Designing a nanobody against an L,D-transpeptidase

The site on this L,D-transpeptidase, from an unclassified member of the Elusimicrobiota, posed a problem of mixed chemistry. A helix rich in lysine and arginine lay beside a strand that offered polar groups and nonpolar side chains. A binder had to meet both surfaces without burying a charge or polar group that had no partner. All structures here were predicted, and every change in binding was a computational model's assessment of them, not a measurement.

Target sequence: MSASLSTWLRRLDRRVPWPALLAAGVFVLLGLRALETHLRARTAAAGPGFAAAAAAQDDLDVEIAERRSLKNLVAVNLDRAKRDAASLSRSRRVLFEGGLALSEEKRLLEKQWEIMTTWVLVDPTADRVQIMHGDQIDQILPLKGARERAVGGDRRALPARAVIVSKERFAHPERGKSEESDGRLDWDPPQVGTSSRARALGEYVLFTHEGLIIHGPPLDKKEHEAYAHLCLTLPLAVARKLYTRTFIGTTVVVKPASGAAPAAP

Starting nanobody: QVQLVESGGGLVQPGGSLRLSCAASGFTFSKYDMNWYRQVPGQGLEWVTSIFDNGYTSYADSVKGRFTVSRDNPKSTVSLQMNSLKPEDTGVYYCMADNVDDPDDKHWGQGTQVTVSS

A model of the two together, with the target as the first chain:
Amino acid sequence: MSASLSTWLRRLDRRVPWPALLAAGVFVLLGLRALETHLRARTAAAGPGFAAAAAAQDDLDVEIAERRSLKNLVAVNLDRAKRDAASLSRSRRVLFEGGLALSEEKRLLEKQWEIMTTWVLVDPTADRVQIMHGDQIDQILPLKGARERAVGGDRRALPARAVIVSKERFAHPERGKSEESDGRLDWDPPQVGTSSRARALGEYVLFTHEGLIIHGPPLDKKEHEAYAHLCLTLPLAVARKLYTRTFIGTTVVVKPASGAAPAAP
Amino acid sequence: QVQLVESGGGLVQPGGSLRLSCAASGFTFSKYDMNWYRQVPGQGLEWVTSIFDNGYTSYADSVKGRFTVSRDNPKSTVSLQMNSLKPEDTGVYYCMADNVDDPDDKHWGQGTQVTVSS
């Protein structure tokens, strides 16, 4: 190996002048130095552009992070707003349902108060019936055409006080009905029934514990006179109103023709 | 939908007159008794007058002879003519429809203010 390398060097020395080899070598080194200097200059010229691109990338990374943070904040606020809206919707429903329940409770309590406080004053000398709530007059009804009677028996004085124990409406069992005529709904009231007591006592009948029967006009005068009872017969409109405004347990007080005003029950 | 609308209320001098009206809709007017109640300041409701489905009338003692109730079934209206008004007649006047066949079927208006003052 060493002999081939020295032979080759001797061959080069014979073919090419020593000064030309040295000049070529120097030229090559200068060429390499120039290339190195050129590459370093290009690298140095590119440095500020690369730094600017890296700074721009850093600025974009910061901006992306800021936008991600804002996106997350908006998402959290949106989720909170959705939960708040759902909570408000549930609260609104609870309040609405509570309002309906309170309205029903109020209605039931008012009905109970009406039942507990209602009584009736019959004043024959003033020709009126008063529907009372405690000491207050709820309504005055005329007694025009009313009659006190002991029918078919021994004379009996009207009781000063009578308590309603049952109420009877001698009408069709169904309470009115809606009928369609030409696309309109009409409501018809219940009809008077055909029972023998309906003929004798009329449509609206109040039975009392004391044996006084308060009723409207009889359908058949003969059957009324044939039925032995103690009654107060009222005009139809008055009997209807009294029937609808009184309850089982309502006290009816009958004022004497010339006496002190009765006390509330 | 049942509706009762009162009108004709206002301010009037003692001894003056007013005419209240109640317009009804949404029910068969001829099957109802019509009533006027009033709310006097500091007191409960006070019954004033009634007019029955058959045209019978009744009045509270405090208004008898001064007030006249009437109804117009074709127009579905009830009217209250109030004459010789007194300061004690001041209050909110309510119209009430009472079904002759159903004691639970009552309808109230929203009321109209009547003020009797110098």

Residues were numbered sequentially along each chain, not by an antibody scheme. At the start, the binder's framework and CDR2 lay against the target strand around Gln139, while acidic residues from all three CDRs reached the helix bearing the target's Arg240, Lys241 and Arg245. Each trial modified the running best and was compared with it.

Trial 1. Serine was put in place of the binder's Asp53, a CDR2 residue that formed a salt bridge with the target's Arg240. Computed binding stayed about level, and the starting design remained the running best. The serine only grazed Arg240. The bridge apparently contributed little, perhaps because pairing the charges barely repaid the cost of removing their water.

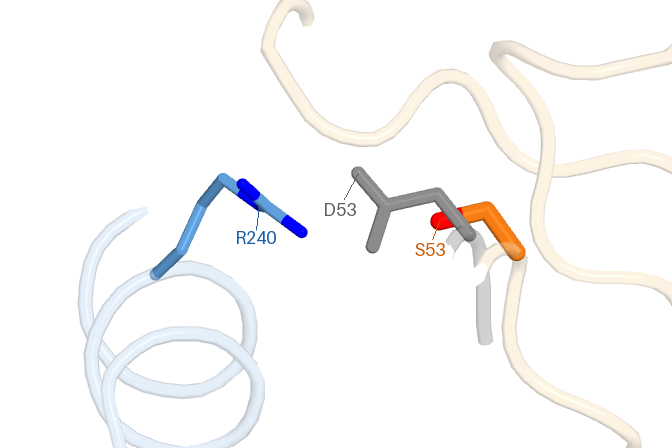
Serine in place of Asp53 near Arg240, with the old side chain in gray, the new one in orange and target residues in blue. Each close-up shows one of several predicted models, with close polar atoms joined by dashes; only those that persist from model to model count as bonds in the text.

Trial 2. The binder received threonine in place of Tyr56 in CDR2 and alanine in place of Pro103 in CDR3. The tyrosine had brushed the target's Pro142 and Pro235, and the proline had rested against Thr244. The pair came out ahead in the prediction and became the running best. Thr56 lightly touched Pro142 and Ala103 kept the Thr244 contact, while the binder's Asp33 lost its packing against Lys241 and its Lys106 lost a salt bridge to Glu114. These contacts did not explain the gain, and neither substitution could be credited alone.

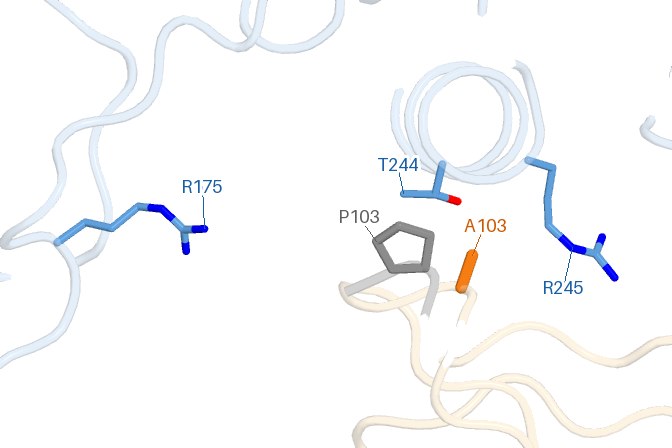
Alanine in place of Pro103, with the target's Arg175, Thr244 and Arg245.

Trial 3. Glutamate went in place of Asp33 in CDR1, and glycine in place of Ser58 in CDR2. The aspartate had paired with the target's Lys241, and the serine had hydrogen-bonded to the backbone of Ile140. By the model, this variant was far less likely to bind, and it was dropped. It could not be placed reliably on the target. A longer acid might have overshot the lysine, and glycine had no hydroxyl to offer the strand.

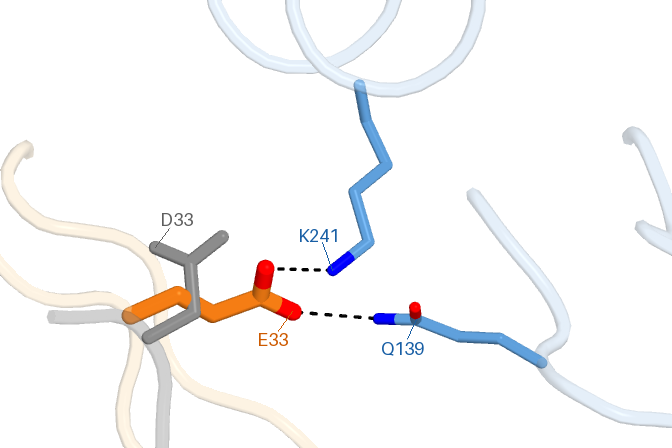
Glutamate in place of Asp33, with the target's Gln139 and Lys241.

Trial 4. Leucine was tried in place of Phe52, whose ring in CDR2 lay against the target's Leu141 and Ala237. Computed binding went up, and this became the running best. Leucine kept both contacts, and the binder's Thr56 now settled against Pro142. A smaller side chain that was still nonpolar probably let the loop sit more snugly between strand and helix.

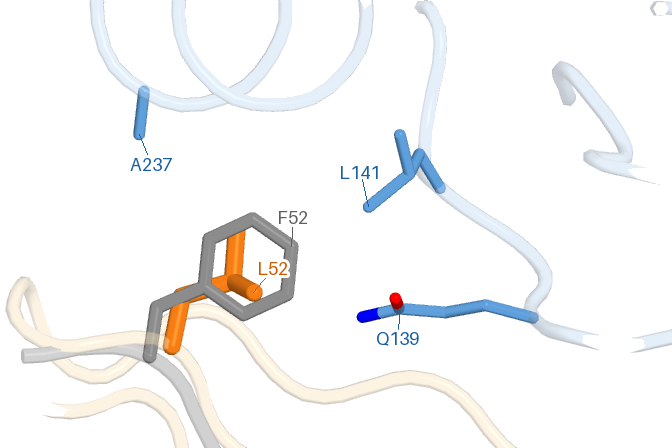
Leucine in place of Phe52, with the target's Gln139, Leu141 and Ala237.

Trial 5. Tyrosine stood in place of Ser50, a CDR2 residue that touched and hydrogen-bonded to the target's Gln139. The design came out behind in the prediction and was set aside. The tyrosine contacted Gln139 and Leu141 and bonded to the Ile140 backbone, and the binder's Asp33 and Asn35 gained links to Arg240 and Gln139, respectively. However, the binder's Tyr37 lost its bond to the Asp138 backbone, Leu52 left Leu141, and Thr56 left Pro142. The large ring seemed to make its contacts by displacing its neighbors.

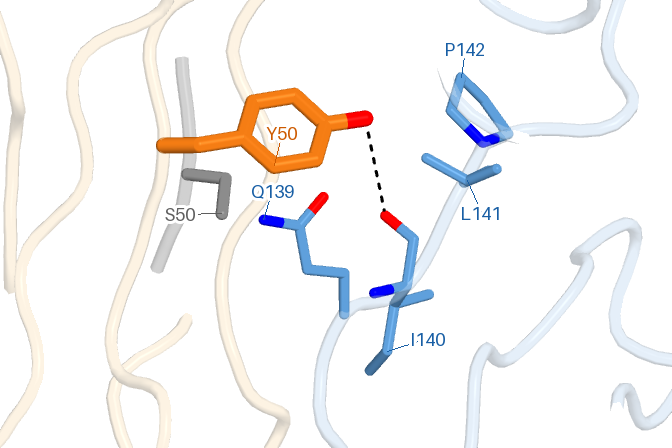
Tyrosine in place of Ser50, with the target's Gln139, Ile140, Leu141 and Pro142.

Trial 6. Glutamine was put in place of both Ser50 and Asp104. The serine had bonded to the target's Gln139, while the CDR3 aspartate had paired with Lys111, close to the like charge of Glu114. The combination was expected to reduce affinity sharply and was not kept. No dependable complex emerged. Crowding at position 50 was a plausible cause, as was the removal of the charge facing Lys111.

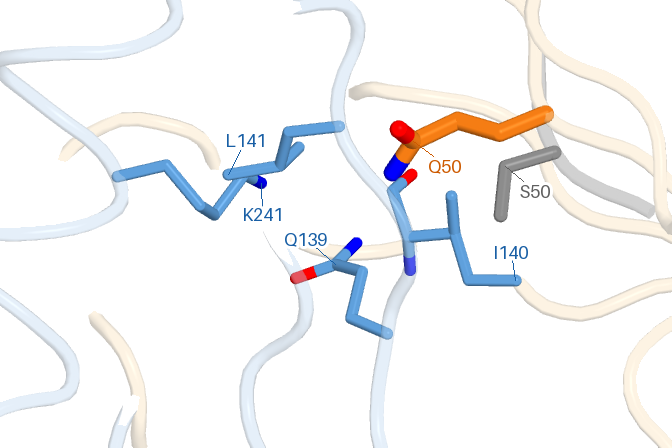
Glutamine in place of Ser50, with the target's Gln139, Ile140, Leu141 and Lys241.

Trial 7. Alanine in place of Ser58 removed the hydroxyl that had bonded to the backbone of the target's Ile140. Computed binding went down, so the serine stayed. Alanine made only faint contact with Ile140 and Pro142. Since the two side chains differed by a single oxygen, the result suggested that this hydrogen bond was useful.

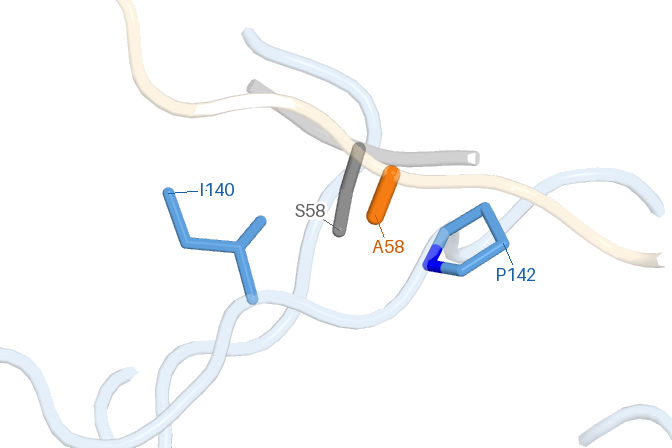
Alanine in place of Ser58, with the target's Ile140 and Pro142.

Trial 8. The binder took leucine in place of Asp33, which had paired with the target's Lys241, and histidine in place of Leu52, which had leaned on Leu141 and Ala237. This variant fell far behind in the prediction and was discarded. Its position on the target was uncertain. A nonpolar group now stood where a charge had been met, and a polar ring where the surface was nonpolar; either mismatch could have been responsible.

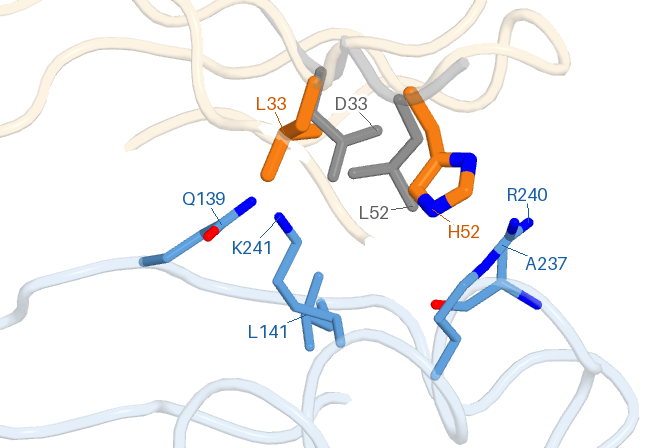
Histidine in place of Leu52 and leucine in place of Asp33, laid onto the earlier design's pose, with the target's Gln139, Leu141, Ala237, Arg240 and Lys241.

Trial 9. Glutamate went in place of Leu52, and tyrosine in place of Ser58. The old residues had supplied the contact with the target's Leu141 and Ala237 and the bond to the Ile140 backbone. The model rated the variant much less likely to bind, and the running best stood. No trustworthy arrangement was found. Burying a carboxylate was probably costly, and tyrosine may have been too long to bond as serine had.

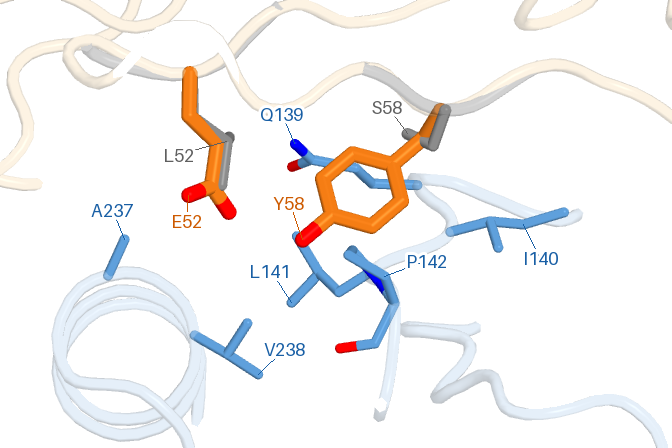
Glutamate in place of Leu52 and tyrosine in place of Ser58, laid onto the earlier design's pose, with the target's Gln139, Ile140, Leu141, Pro142, Ala237 and Val238.

Trial 10. Serine was tried in place of Asn35, a CDR1 residue that skimmed the target's Gln139, along with glycine in place of Thr56, which lay against Pro142. Computed binding dropped steeply, and neither was kept. Ser35 still skimmed Gln139, Gly56 had no lasting contact, and the binder's Asp101 gained a hydrogen bond to Tyr204. Lost packing and a looser CDR2 offered one explanation, although the change at position 35 could also have mattered.

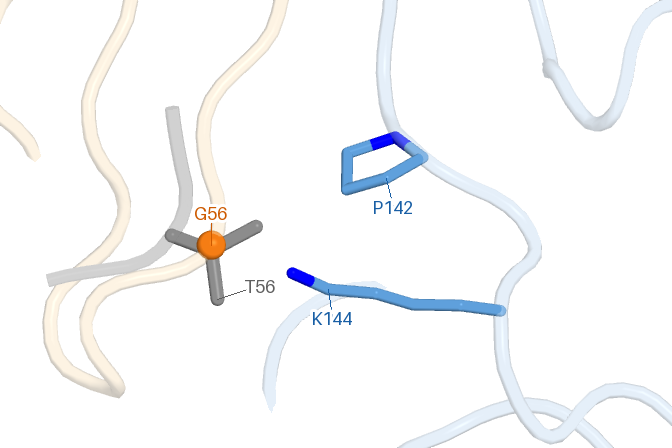
Glycine in place of Thr56, with the target's Pro142 and Lys144.

Trial 11. Glutamate in place of Asp33 was combined with tryptophan in place of Asp101 in CDR3. These aspartates had formed salt bridges with the target's Lys241 and Arg169, respectively. A large loss of affinity was predicted, and the variant was abandoned. The model could not settle on a binding mode. Tryptophan brought bulk without charge, but Glu33 had also been present in trial 3, so the blame could not be assigned.

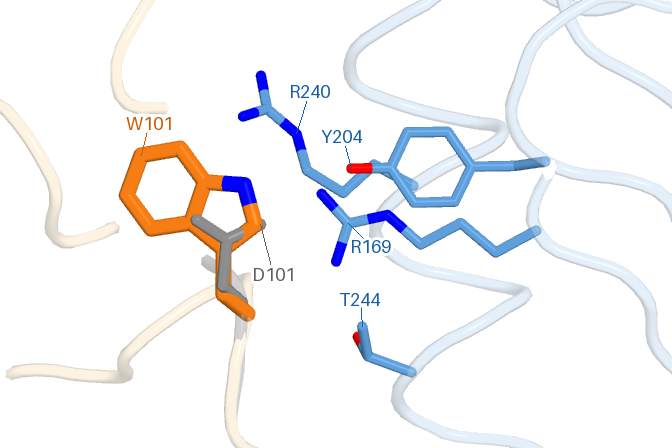
Tryptophan in place of Asp101, laid onto the earlier design's pose, with the target's Arg169, Tyr204, Arg240 and Thr244.

Trial 12. Glutamate was put in place of both Asn54 in CDR2 and Asp98 in CDR3. The asparagine had just reached the target's Ala237, and the aspartate had bridged Lys241 and Arg245. This pair was expected to enhance affinity and became the running best. Glu54 lay more fully against Ala237, and Glu98 kept both salt bridges. Closer packing, added negative charge near the basic helix or longer reach at position 98 might each have helped, but neither substitution was tested alone.

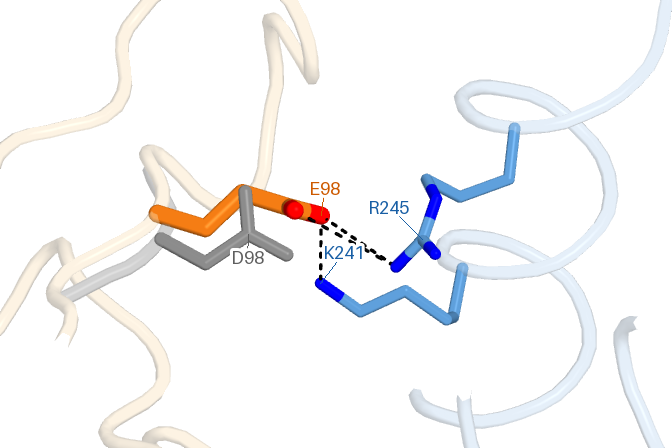
Glutamate in place of Asp98, with the target's Lys241 and Arg245.

Trial 13. Glutamate in place of Leu52, which now rested on the target's Ala237, was tried by itself. The variant came out far behind in the prediction, so leucine was retained. No credible complex was obtained. This substitution alone was therefore enough to disrupt the modelled interface, probably by forcing a charge into a nonpolar patch, even with basic residues nearby.

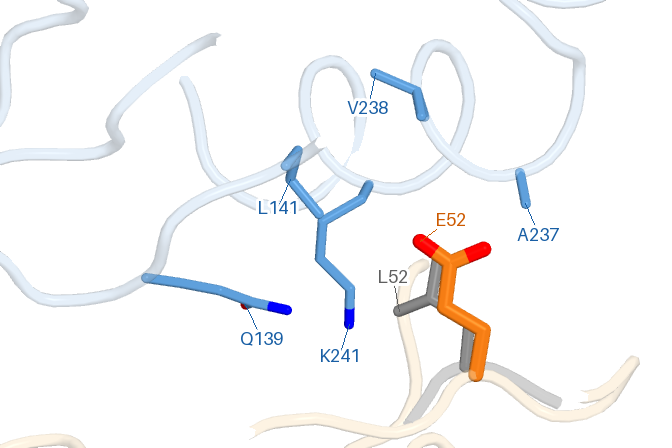
Glutamate in place of Leu52, laid onto the earlier design's pose, with the target's Gln139, Leu141, Ala237, Val238 and Lys241.

Trial 14. Histidine went in place of Asn99, a CDR3 residue with no consistent target contact. Computed binding hardly moved, and the running best was unchanged. The histidine found no partner either, which likely explained the indifference.

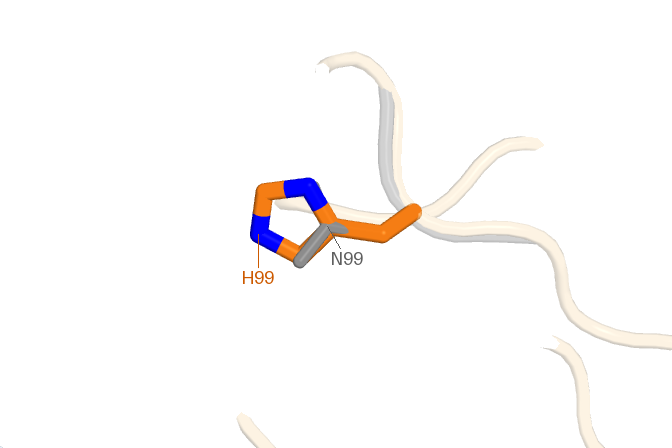
Histidine in place of Asn99, with the old binder laid onto the new pose and no target residue near enough to draw.

Trial 15. Histidine in place of Asn99 was joined by valine in place of Asp105, also in CDR3. Neither original residue had held a contact with the target. By the model, the variant was about as likely to bind as the running best, and it was not adopted. Both new side chains stayed free of lasting contact, so their chemistry seemed to matter little.

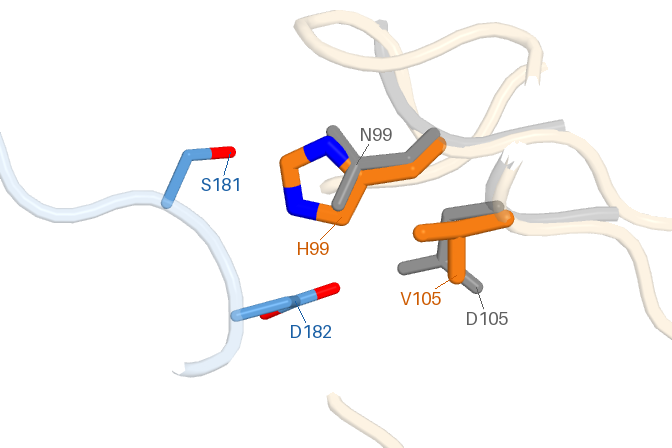
Histidine in place of Asn99 and valine in place of Asp105, with the target's Ser181 and Asp182.

Trial 16. Valine in place of Asp105, which had no regular partner on the target, was then tested alone. The prediction was essentially a tie, and aspartate stayed. Valine did not engage the target. The backbone of the binder's Val100 gained a hydrogen bond to Arg240, with no evident benefit.

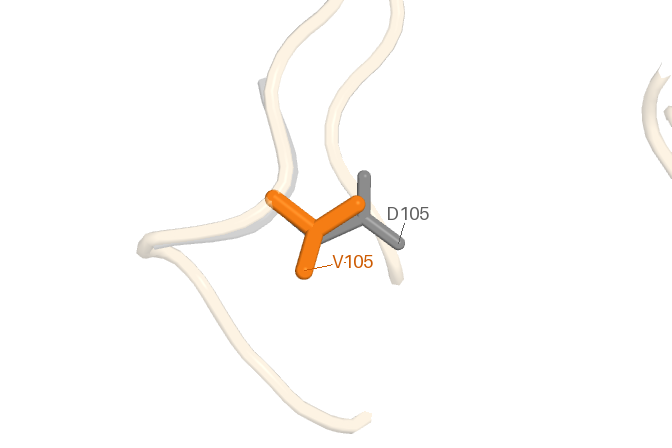
Valine in place of Asp105, with no target residue near enough to draw.

Trial 17. Glycine was put in place of Ser50, which had hydrogen-bonded to the target's Gln139. Expected affinity remained much the same, and the running best was kept. Glycine made no persistent contact, so the bond appeared dispensable. Together with trials 5 and 6, this suggested that small size mattered more here than the hydroxyl.

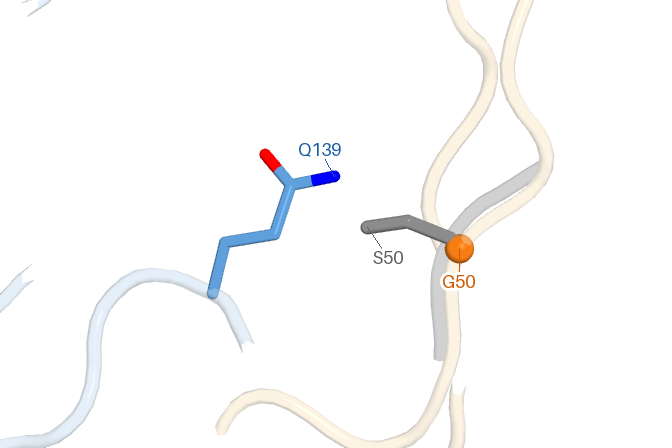
Glycine in place of Ser50, with the target's Gln139.

The best design overall came from trial 12 and carried Leu52, Glu54, Thr56, Glu98 and Ala103. It came out far ahead of the starting nanobody in the prediction, with a confidently modelled interface.

Final sequence: QVQLVESGGGLVQPGGSLRLSCAASGFTFSKYDMNWYRQVPGQGLEWVTSILDEGTTSYADSVKGRFTVSRDNPKSTVSLQMNSLKPEDTGVYYCMAENVDDADDKHWGQGTQVTVSS

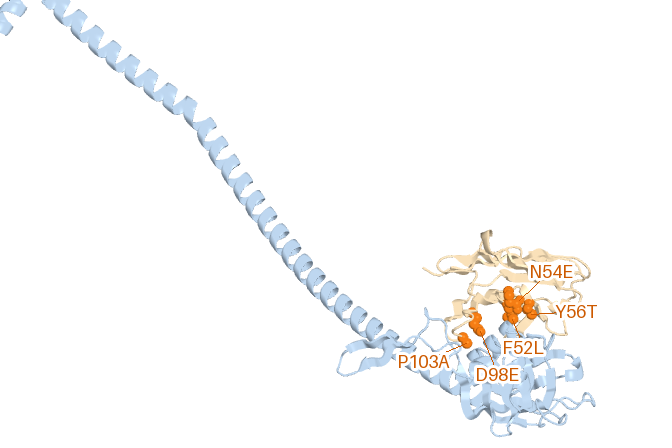
The final complex, with the target in pale blue, the binder in pale orange and side chains that differ from the start as orange spheres.

Along the target's strand, the predictions favored a close fit by modest side chains: a small residue at binder position 50, serine at 58 for the Ile140 backbone and, less certainly, threonine at 56 against Pro142. Between strand and helix, they favored nonpolar leucine at 52 against Ala237. The framework's Tyr37, Trp47 and Asp61 met the target's Asp138, Gln139, Ile140 and Arg128 but were never varied.

Toward the basic residues, the favored design presented acids: Asp33 to Lys241, Glu98 to Lys241 and Arg245, Asp101 to Arg169 and Asp104 to Lys111. Its Glu54, Val100 and Ala103 lay along the helix. Support for the individual acids was indirect, since they changed only in paired substitutions, and the Asp53 bridge proved expendable, as did the original side chains at 99 and 105. The predictions argued most clearly against a negative charge at 52, bulk at 50 and loss of the hydroxyl at 58.